Student: What is the target?

Tutor: A DUF6894 family protein from Mesorhizobium, or possibly one domain of it.

Student: And where is the site?

Tutor: It spans a helical surface rich in charged residues, along with a neighbouring strand and loops.

Student: The target sequence is: MAHGTTSSPPNLGLESLTDSRNNMPRYFLDLYNGDGLTVDREGQVFDTRERLRREAIRILPDIVRDEILEGDRTAITVKVRDENGRQVFEASLVVSSGWCD

The starting binder, a 114-residue nanobody, is: QVQLVESGGGLVQAGGSLRLSCAASGSIGIVSRWGWYRQAPGKQRELVAAIKFFSRIIYADSVKGRFTLSRDNAKNTVYLQMNSLKPEDTAVYYCNVRDGGDYWGQGTQVTVSS

A model of the two together, with the target as the first chain:
Amino acid sequence: MAHGTTSSPPNLGLESLTDSRNNMPRYFLDLYNGDGLTVDREGQVFDTRERLRREAIRILPDIVRDEILEGDRTAITVKVRDENGRQVFEASLVVSSGWCD
Amino acid sequence: QVQLVESGGGLVQAGGSLRLSCAASGSIGIVSRWGWYRQAPGKQRELVAAIKFFSRIIYADSVKGRFTLSRDNAKNTVYLQMNSLKPEDTAVYYCNVRDGGDYWGQGTQVTVSS
Repeated sequence: MAHGTTSSPPNLGLESLTDSRNNMPRYFLDLYNGDGLTVDREGQVFDTRERLRREAIRILPDIVRDEILEGDRTAITVKVRDENGRQVFEASLVVSSGWCD
Repeated sequence: QVQLVESGGGLVQAGGSLRLSCAASGSIGIVSRWGWYRQAPGKQRELVAAIKFFSRIIYADSVKGRFTLSRDNAKNTVYLQMNSLKPEDTAVYYCNVRDGGDYWGQGTQVTVSS
């Protein structure tokens, strides 16, 4: 007497009954400024991808105001990683300069 | 939208210690800077210590090794532990937050007597 393996697709309609902000995804915003890399080891929690996008873009002017810019072109890039280490978003602010003759 | 309350200032003898606290209330976004500036009479306000974006901490050269900045996210508070205080550290200490805007506390006096 043997019974076969049951296989059924997961029910993707089921929703968690836990409504807790502690379960919201955590994202990590790494800073790239030329040759330097600052790794975000703490991360931040966001309830939506659109809020994550707005915050990642909003902080770039603040970073530029605080950084020493060298050379004719400087790029400040924020790369956003999820909890699995996968990059999910990227934003850059570029300063370019040159004398005109 | 952000209000800052400083505490922990006072009078202390040279070589002593103080711990400043800065509690934030209201809505606070992702900060690019949260820390302390100081201003002595007749001088310009200067950076003392700050937590920069991505939890990077910077210190003025004059306080490195003596002052330690830390953050308690649960209390929405940063602390400045000031050890080996010198008369030159006498100033009004101001908390600062940058999260798109710039917000300042009202200041707390630190006086180091010789």

Tutor: Numbering runs sequentially along each chain, without an antibody scheme. All structures and outcomes here are model predictions, unverified by measurement. Each mutant is compared with the baseline, the best nanobody so far.

Student: Will the target be bound less tightly after changing arginine 98 to asparagine?

Tutor: Yes, less tightly, the model predicts, so the baseline stays. In CDR3, Arg98 lies against the target's Asp62 and Arg65 and forms a salt bridge with Asp66, despite the like charge of Arg65. The mutant has no reliable placement, so I can only infer that short, neutral asparagine is a poor partner for those acids.

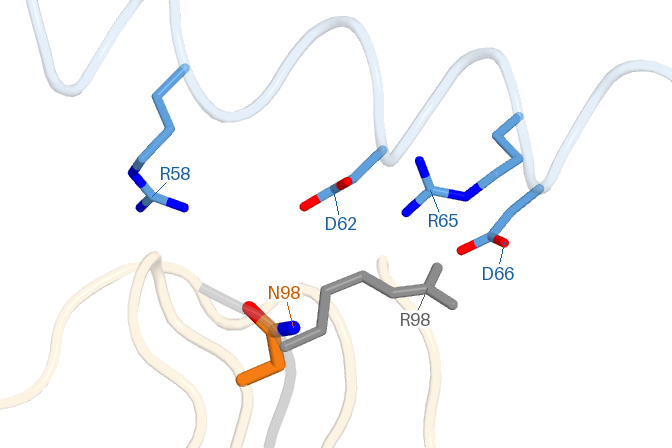
Arginine 98 to asparagine near target Asp62, Arg65 and Asp66, with the old side chain gray, the new one orange and target residues blue. In every panel, a dashed line is a polar contact in that particular model; only those that persist from model to model count as bonds in the text.

Student: Do serine 32 to arginine, phenylalanine 54 to leucine and aspartate 102 to lysine together improve or spoil binding?

Tutor: They are predicted to spoil it, and are dropped. Ser32 in CDR1 touches the target's Asp62, Phe54 in CDR2 covers its Leu29, Leu31, Thr38 and Asp40, and Asp102 in CDR3 grazes its Arg65. Lysine might repel that arginine, but the model cannot place this mutant with confidence, and no mutation can be singled out.

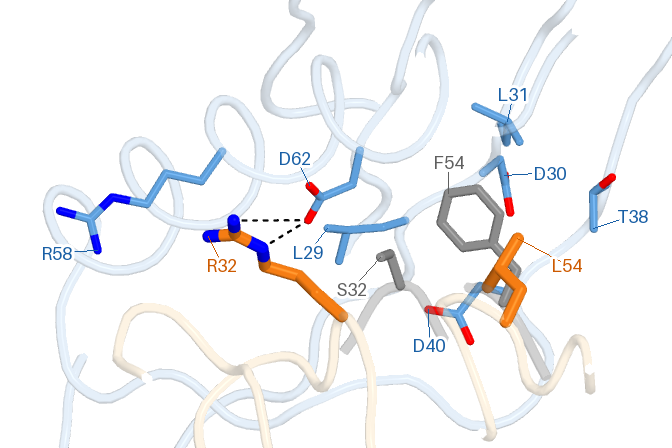
Phenylalanine 54 to leucine and serine 32 to arginine, with target Leu29, Leu31, Asp40 and Asp62.

Student: Take isoleucine 30 to methionine, serine 32 to methionine and arginine 33 to glycine. Is binding raised, lowered or preserved?

Tutor: Lowered, by prediction, so we keep the baseline. All are in CDR1. Ile30 nestles among the target's Gln44, Phe46, Glu55 and Ile59, Ser32 meets its Asp62, and Arg33 pairs with its Asp66. Glycine cannot make that salt bridge, but the mutant's position is too uncertain to assign blame.

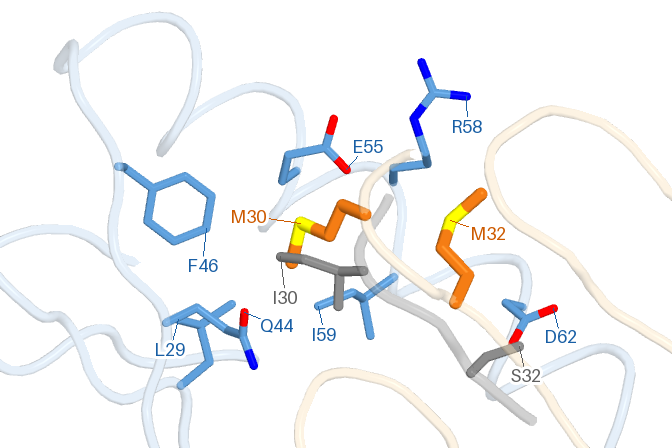
Isoleucine 30 to methionine and serine 32 to methionine, with target Phe46, Glu55, Ile59 and Asp62.

Student: Before I order phenylalanine 54 to tryptophan with aspartate 99 to tyrosine, do they hurt binding?

Tutor: No, they are expected to help, and this becomes the baseline. Trp54 keeps the target's Leu29, Leu31 and Asp40, though not Thr38. In CDR3, Asp99 offers a backbone hydrogen bond to the target's Arg58, whereas Tyr99 rests against that residue. The binder's Phe53 gains target Leu31, while its Lys52 loses a salt bridge to Asp66. Added aromatic surface may be the benefit, from either mutation.

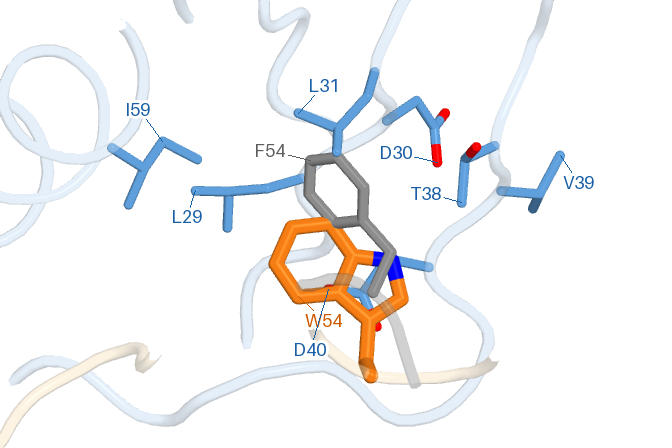
Phenylalanine 54 to tryptophan, with target Leu29, Leu31, Thr38 and Asp40.

Student: Is the target held less tightly after serine 27 to asparagine, isoleucine 30 to phenylalanine and arginine 33 to lysine?

Tutor: No, more tightly in the model, and all three carry forward. In CDR1, Asn27 gains a backbone hydrogen bond to the target's Arg51. Phe30 gives up Ile59 but reaches the target's Phe46, Leu52 and Glu55, plausibly filling a largely hydrophobic pocket. Tyr99 also picks up Arg51 and Glu55. Lys33 lacks the old salt bridge to Asp66, yet the set gains overall.

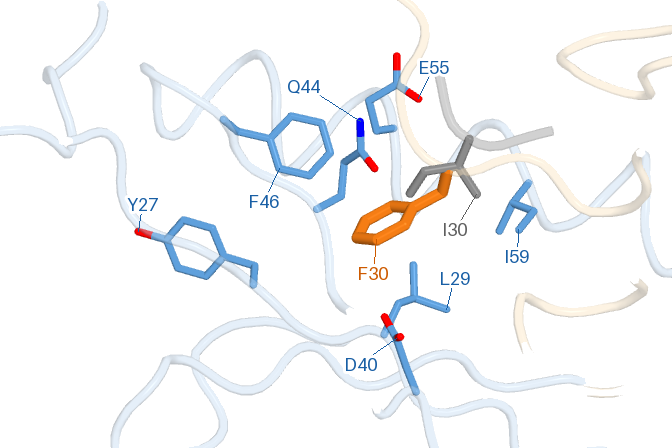
Isoleucine 30 to phenylalanine, with target Leu29, Gln44, Phe46 and Glu55.

Student: Would phenylalanine 30 to leucine with glycine 100 to serine tend to improve or spoil binding?

Tutor: Neither, on the predictions, so the baseline stands. Leu30 stays in the pocket, trading the target's Leu29 and Leu52 for Ile59. In CDR3, Ser100 keeps glycine's backbone hydrogen bond to the target's Asp62 and adds a bond to Arg58. Asn27 and Tyr99 lose their bonds to Arg51, so gains and losses may cancel.

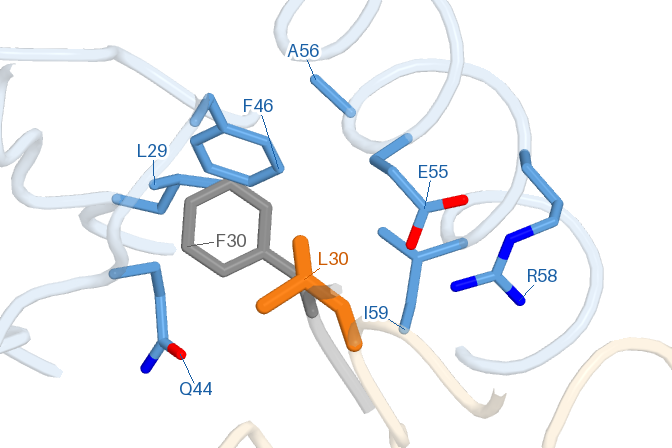
Phenylalanine 30 to leucine, with target Gln44, Phe46, Glu55 and Ile59.

Student: Tell me whether valine 31 to proline, tryptophan 54 to threonine and serine 55 to glycine raise, lower or preserve binding.

Tutor: They lower predicted binding sharply and are discarded. Trp54 lies against the target's Leu29, Asp40 and Ile59 and hydrogen-bonds to the Leu29 backbone; Thr54 reaches only Thr38. Position 31 only skims the target either way, and Gly55 loses serine's faint contacts. Removing the large ring is a plausible cause, though proline and glycine could also disturb the loops.

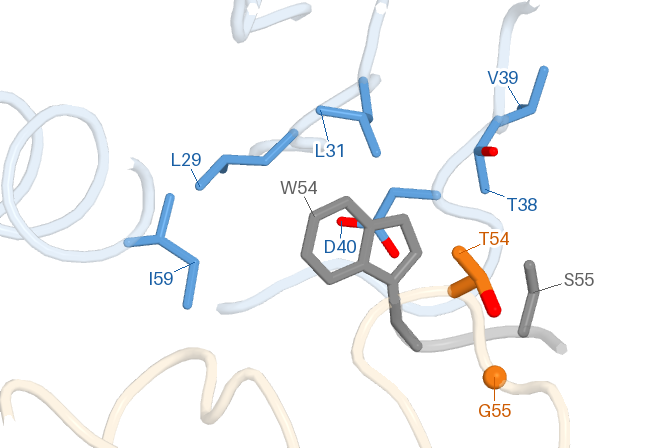
Tryptophan 54 to threonine and serine 55 to glycine, with target Leu29, Thr38, Asp40 and Ile59.

Student: If I order glycine 100 to alanine, does binding suffer?

Tutor: Yes, it is computed to suffer, so glycine stays. Ala100 keeps the backbone bond to the target's Asp62 and adds contact with Arg58, so the contacts don't explain the loss. Perhaps a methyl group sits poorly among charges, where serine could hydrogen-bond.

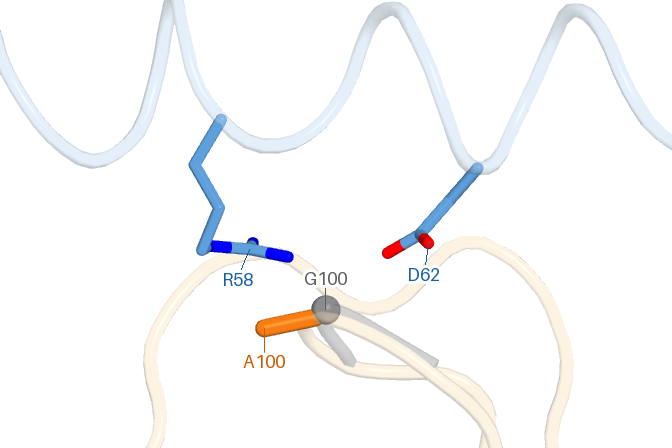
Glycine 100 to alanine, with target Arg58 and Asp62.

Student: Will binding be looser after asparagine 27 to serine, tryptophan 34 to methionine and tryptophan 54 to phenylalanine?

Tutor: No, it is modelled as about equally tight, and the baseline is unchanged. Ser27 still hydrogen-bonds to the target's Arg51, and position 34 in CDR1 has no lasting contact either way. Phe54 loses the bond to the target's Leu29 backbone but still covers Leu29, Asp40 and Ile59, suggesting that the ring matters more than that bond.

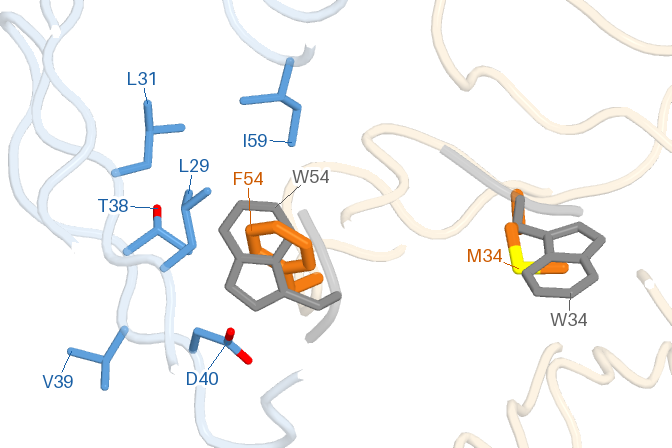
Tryptophan 54 to phenylalanine and tryptophan 34 to methionine, with target Leu29, Asp40 and Ile59.

Student: Could you tell me whether glycine 100 to isoleucine improves or spoils binding?

Tutor: It is expected to spoil it, and is set aside. Like alanine, Ile100 touches the target's Arg58 and retains the backbone bond to Asp62. But Asn27 and Tyr99 lose their bonds to Arg51, and Phe30 loses packing against Glu55. A nonpolar side chain here may nudge the loops out of place.

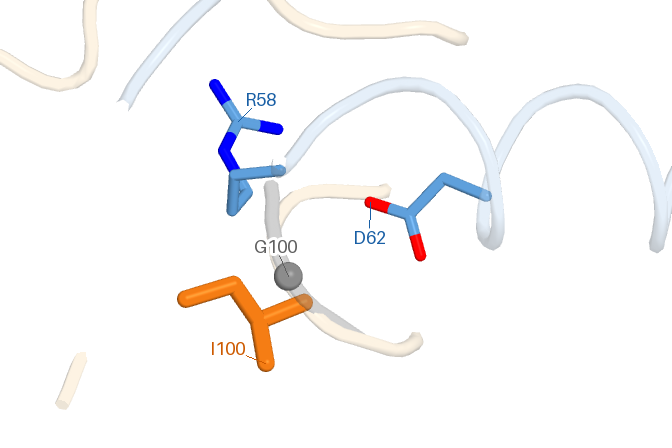
Glycine 100 to isoleucine, with target Arg58 and Asp62.

Student: Does tyrosine 99 to glutamate raise, lower or preserve binding?

Tutor: It lowers it in the prediction, so tyrosine remains. Tyr99 hydrogen-bonds to the target's Arg51, Glu55 and Arg58 and leans on the latter two. Glu99 keeps only the packing against Arg58 and brings negative charge close to Glu55, which probably repels it. The binder's Asp102 also loses a salt bridge to target Arg65.

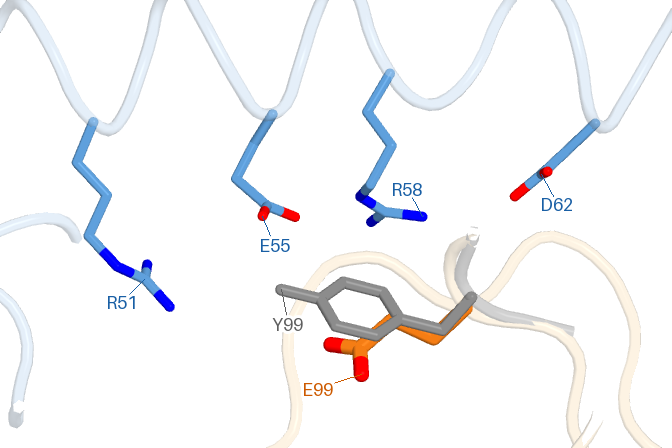
Tyrosine 99 to glutamate, with target Arg51, Glu55 and Arg58.

Student: Before phenylalanine 53 to serine and arginine 98 to lysine go on the order sheet, do they hurt binding?

Tutor: Yes, predicted binding suffers, and neither is kept. Phe53 in CDR2 contacts the target's Leu31, Thr38 and Ile63, whereas serine just brushes the first two. Lys98 preserves the salt bridge to the target's Asp66 but leaves Asp62. Either loss of packing could be responsible.

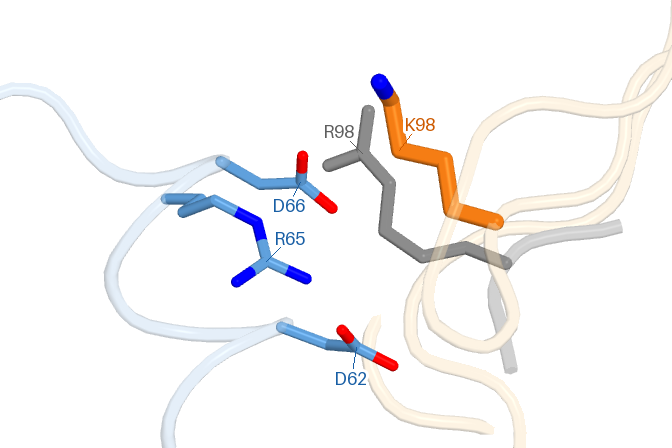
Arginine 98 to lysine, with target Asp62, Arg65 and Asp66.

Student: Will the target be bound less tightly after valine 31 to isoleucine and tryptophan 34 to methionine?

Tutor: No, more tightly, the model says, giving a new baseline. Position 31 still only grazes the target's Ile59, and 34 stays out of steady contact. Elsewhere, Lys52 gains a salt bridge to the target's Glu67, and framework Asn73 settles against its Glu42. The effect may be indirect, through the shape of CDR1.

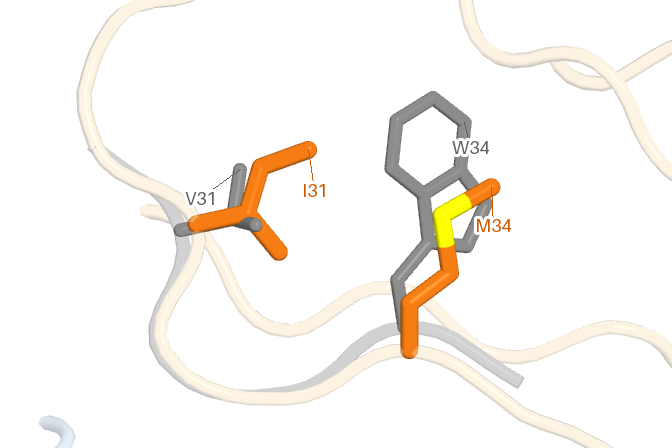
Valine 31 to isoleucine and tryptophan 34 to methionine, with no target residue close enough to draw.

Student: Is phenylalanine 53 to tryptophan with tyrosine 99 to phenylalanine likely to improve or spoil binding?

Tutor: It is predicted to spoil it badly, so the baseline holds. Trp53 leaves the target's Leu31, Ile63 and Glu67 and scarcely reaches Leu29. Phe99, lacking the hydroxyl, still rests on the target's Arg58 but loses the hydrogen bonds to Arg51, Glu55 and Arg58. The whole nanobody shifts, perhaps from the extra bulk, the missing hydroxyl or both.

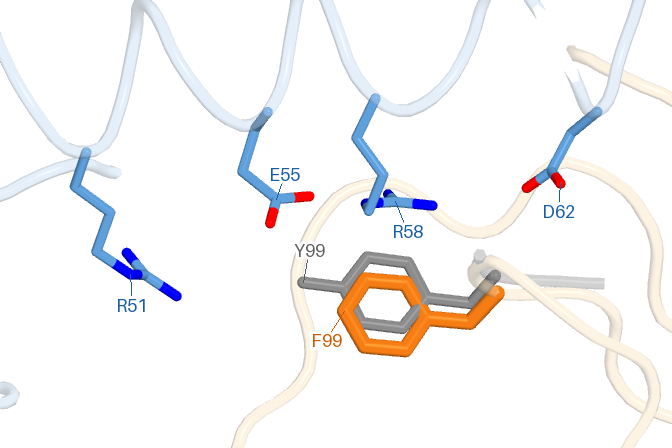
Tyrosine 99 to phenylalanine, with target Arg51, Glu55 and Arg58.

Student: With serine 32 to asparagine and aspartate 102 to threonine, is binding raised, lowered or preserved?

Tutor: Greatly lowered, as computed, and both are dropped. Ser32 touches the target's Ile59 and Asp102 pairs with its Arg65, while neither replacement keeps a steady contact. Phe30 also slips from the target's Leu52 and Glu55. Losing the charge pair may matter, but the mutations aren't separated.

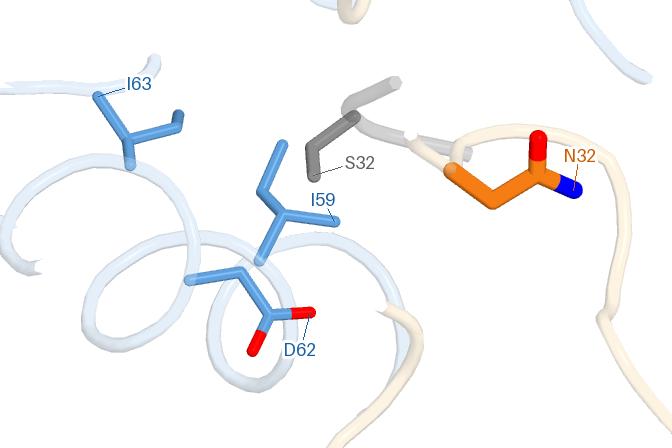
Serine 32 to asparagine, with target Ile59, Asp62 and Ile63.

Student: Before I order serine 32 to tyrosine, does it hurt binding?

Tutor: No, it is predicted to help, and joins the baseline. Where serine reaches only the target's Ile59, Tyr32 stretches along the helix over Ile59, Asp62, Ile63 and Asp66, hydrogen-bonding to Asp66. A ring for the isoleucines and a hydroxyl for the acid seem to suit this mixed surface, although Trp54 gives up Ile59.

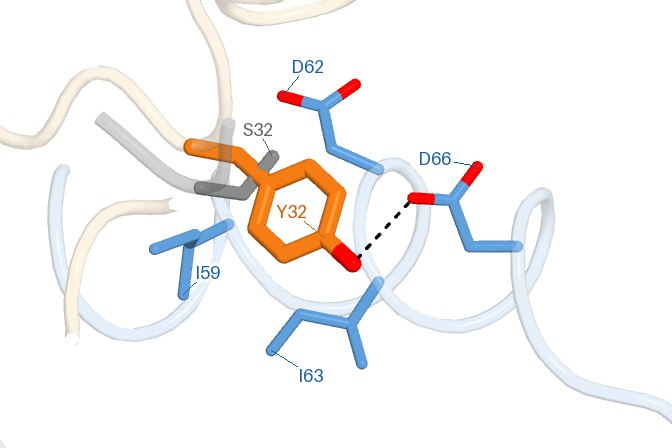
Serine 32 to tyrosine, with target Ile59, Asp62, Ile63 and Asp66.

Student: Will the target be held less tightly after phenylalanine 53 to tyrosine?

Tutor: No, more tightly by prediction, and it is kept. In this baseline, Phe53 sits against the target's Leu29, Asp40 and Ile59. Tyr53 lets go of Ile59 but holds the other two and hydrogen-bonds to Asp40. The hydroxyl probably gives that acid a partner with little change in ring size.

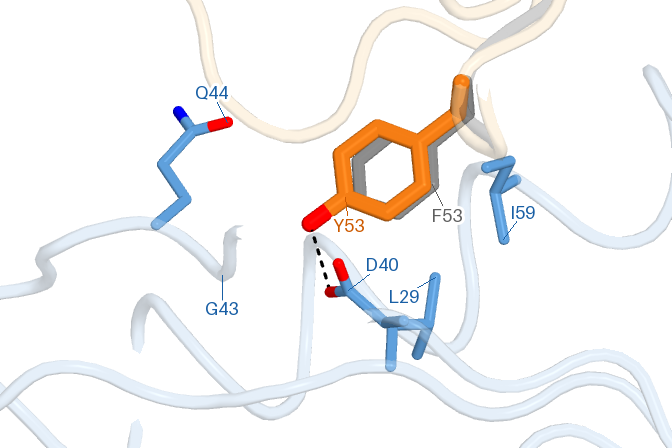
Phenylalanine 53 to tyrosine, with target Leu29, Asp40 and Ile59.

Student: Which design is best overall?

Tutor: That last mutant, predicted to bind far better than the start, with a confidently modelled interface. It carries Asn27, Phe30, Ile31, Tyr32, Lys33, Met34, Tyr53, Trp54 and Tyr99.

Its sequence is: QVQLVESGGGLVQAGGSLRLSCAASGNIGFIYKMGWYRQAPGKQRELVAAIKYWSRIIYADSVKGRFTLSRDNAKNTVYLQMNSLKPEDTAVYYCNVRYGGDYWGQGTQVTVSS

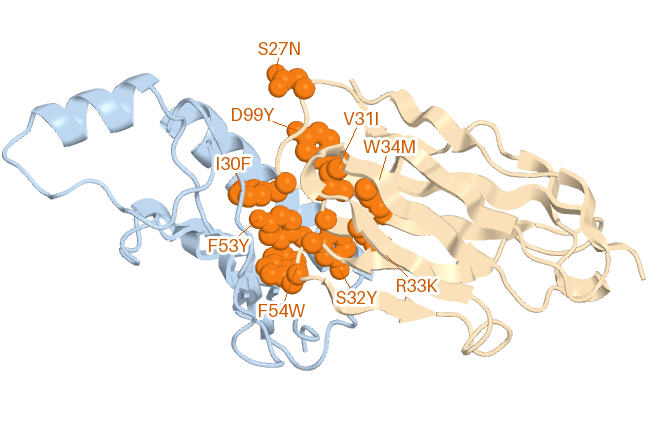
The final complex, with the target pale blue, the binder pale orange and side chains that differ from the start as orange spheres.

Student: So what does this target want from a binder?

Tutor: The predictions favor aromatic rings on its hydrophobic patches, with hydroxyls where acids border them. That means binder Tyr32 along the target's Ile59 to Asp66 stretch, Tyr53 at its Asp40, and Tyr99 between its Glu55 and Arg58. Position 30 suits phenylalanine, or perhaps leucine, beside target Phe46, and position 54 suits tryptophan or phenylalanine over target Leu29.

They also favor matched charges, with binder Arg98 against target Asp66 and binder Asp102 against target Arg65, and glycine at 100, whose backbone bonds to target Asp62.

They disfavor asparagine at 98, glutamate at 99, and alanine or isoleucine at 100. With less certainty, since these came alongside other mutations, they argue against small side chains at 53 or 54, tryptophan at 53, removing the hydroxyl at 99 and losing the acid at 102.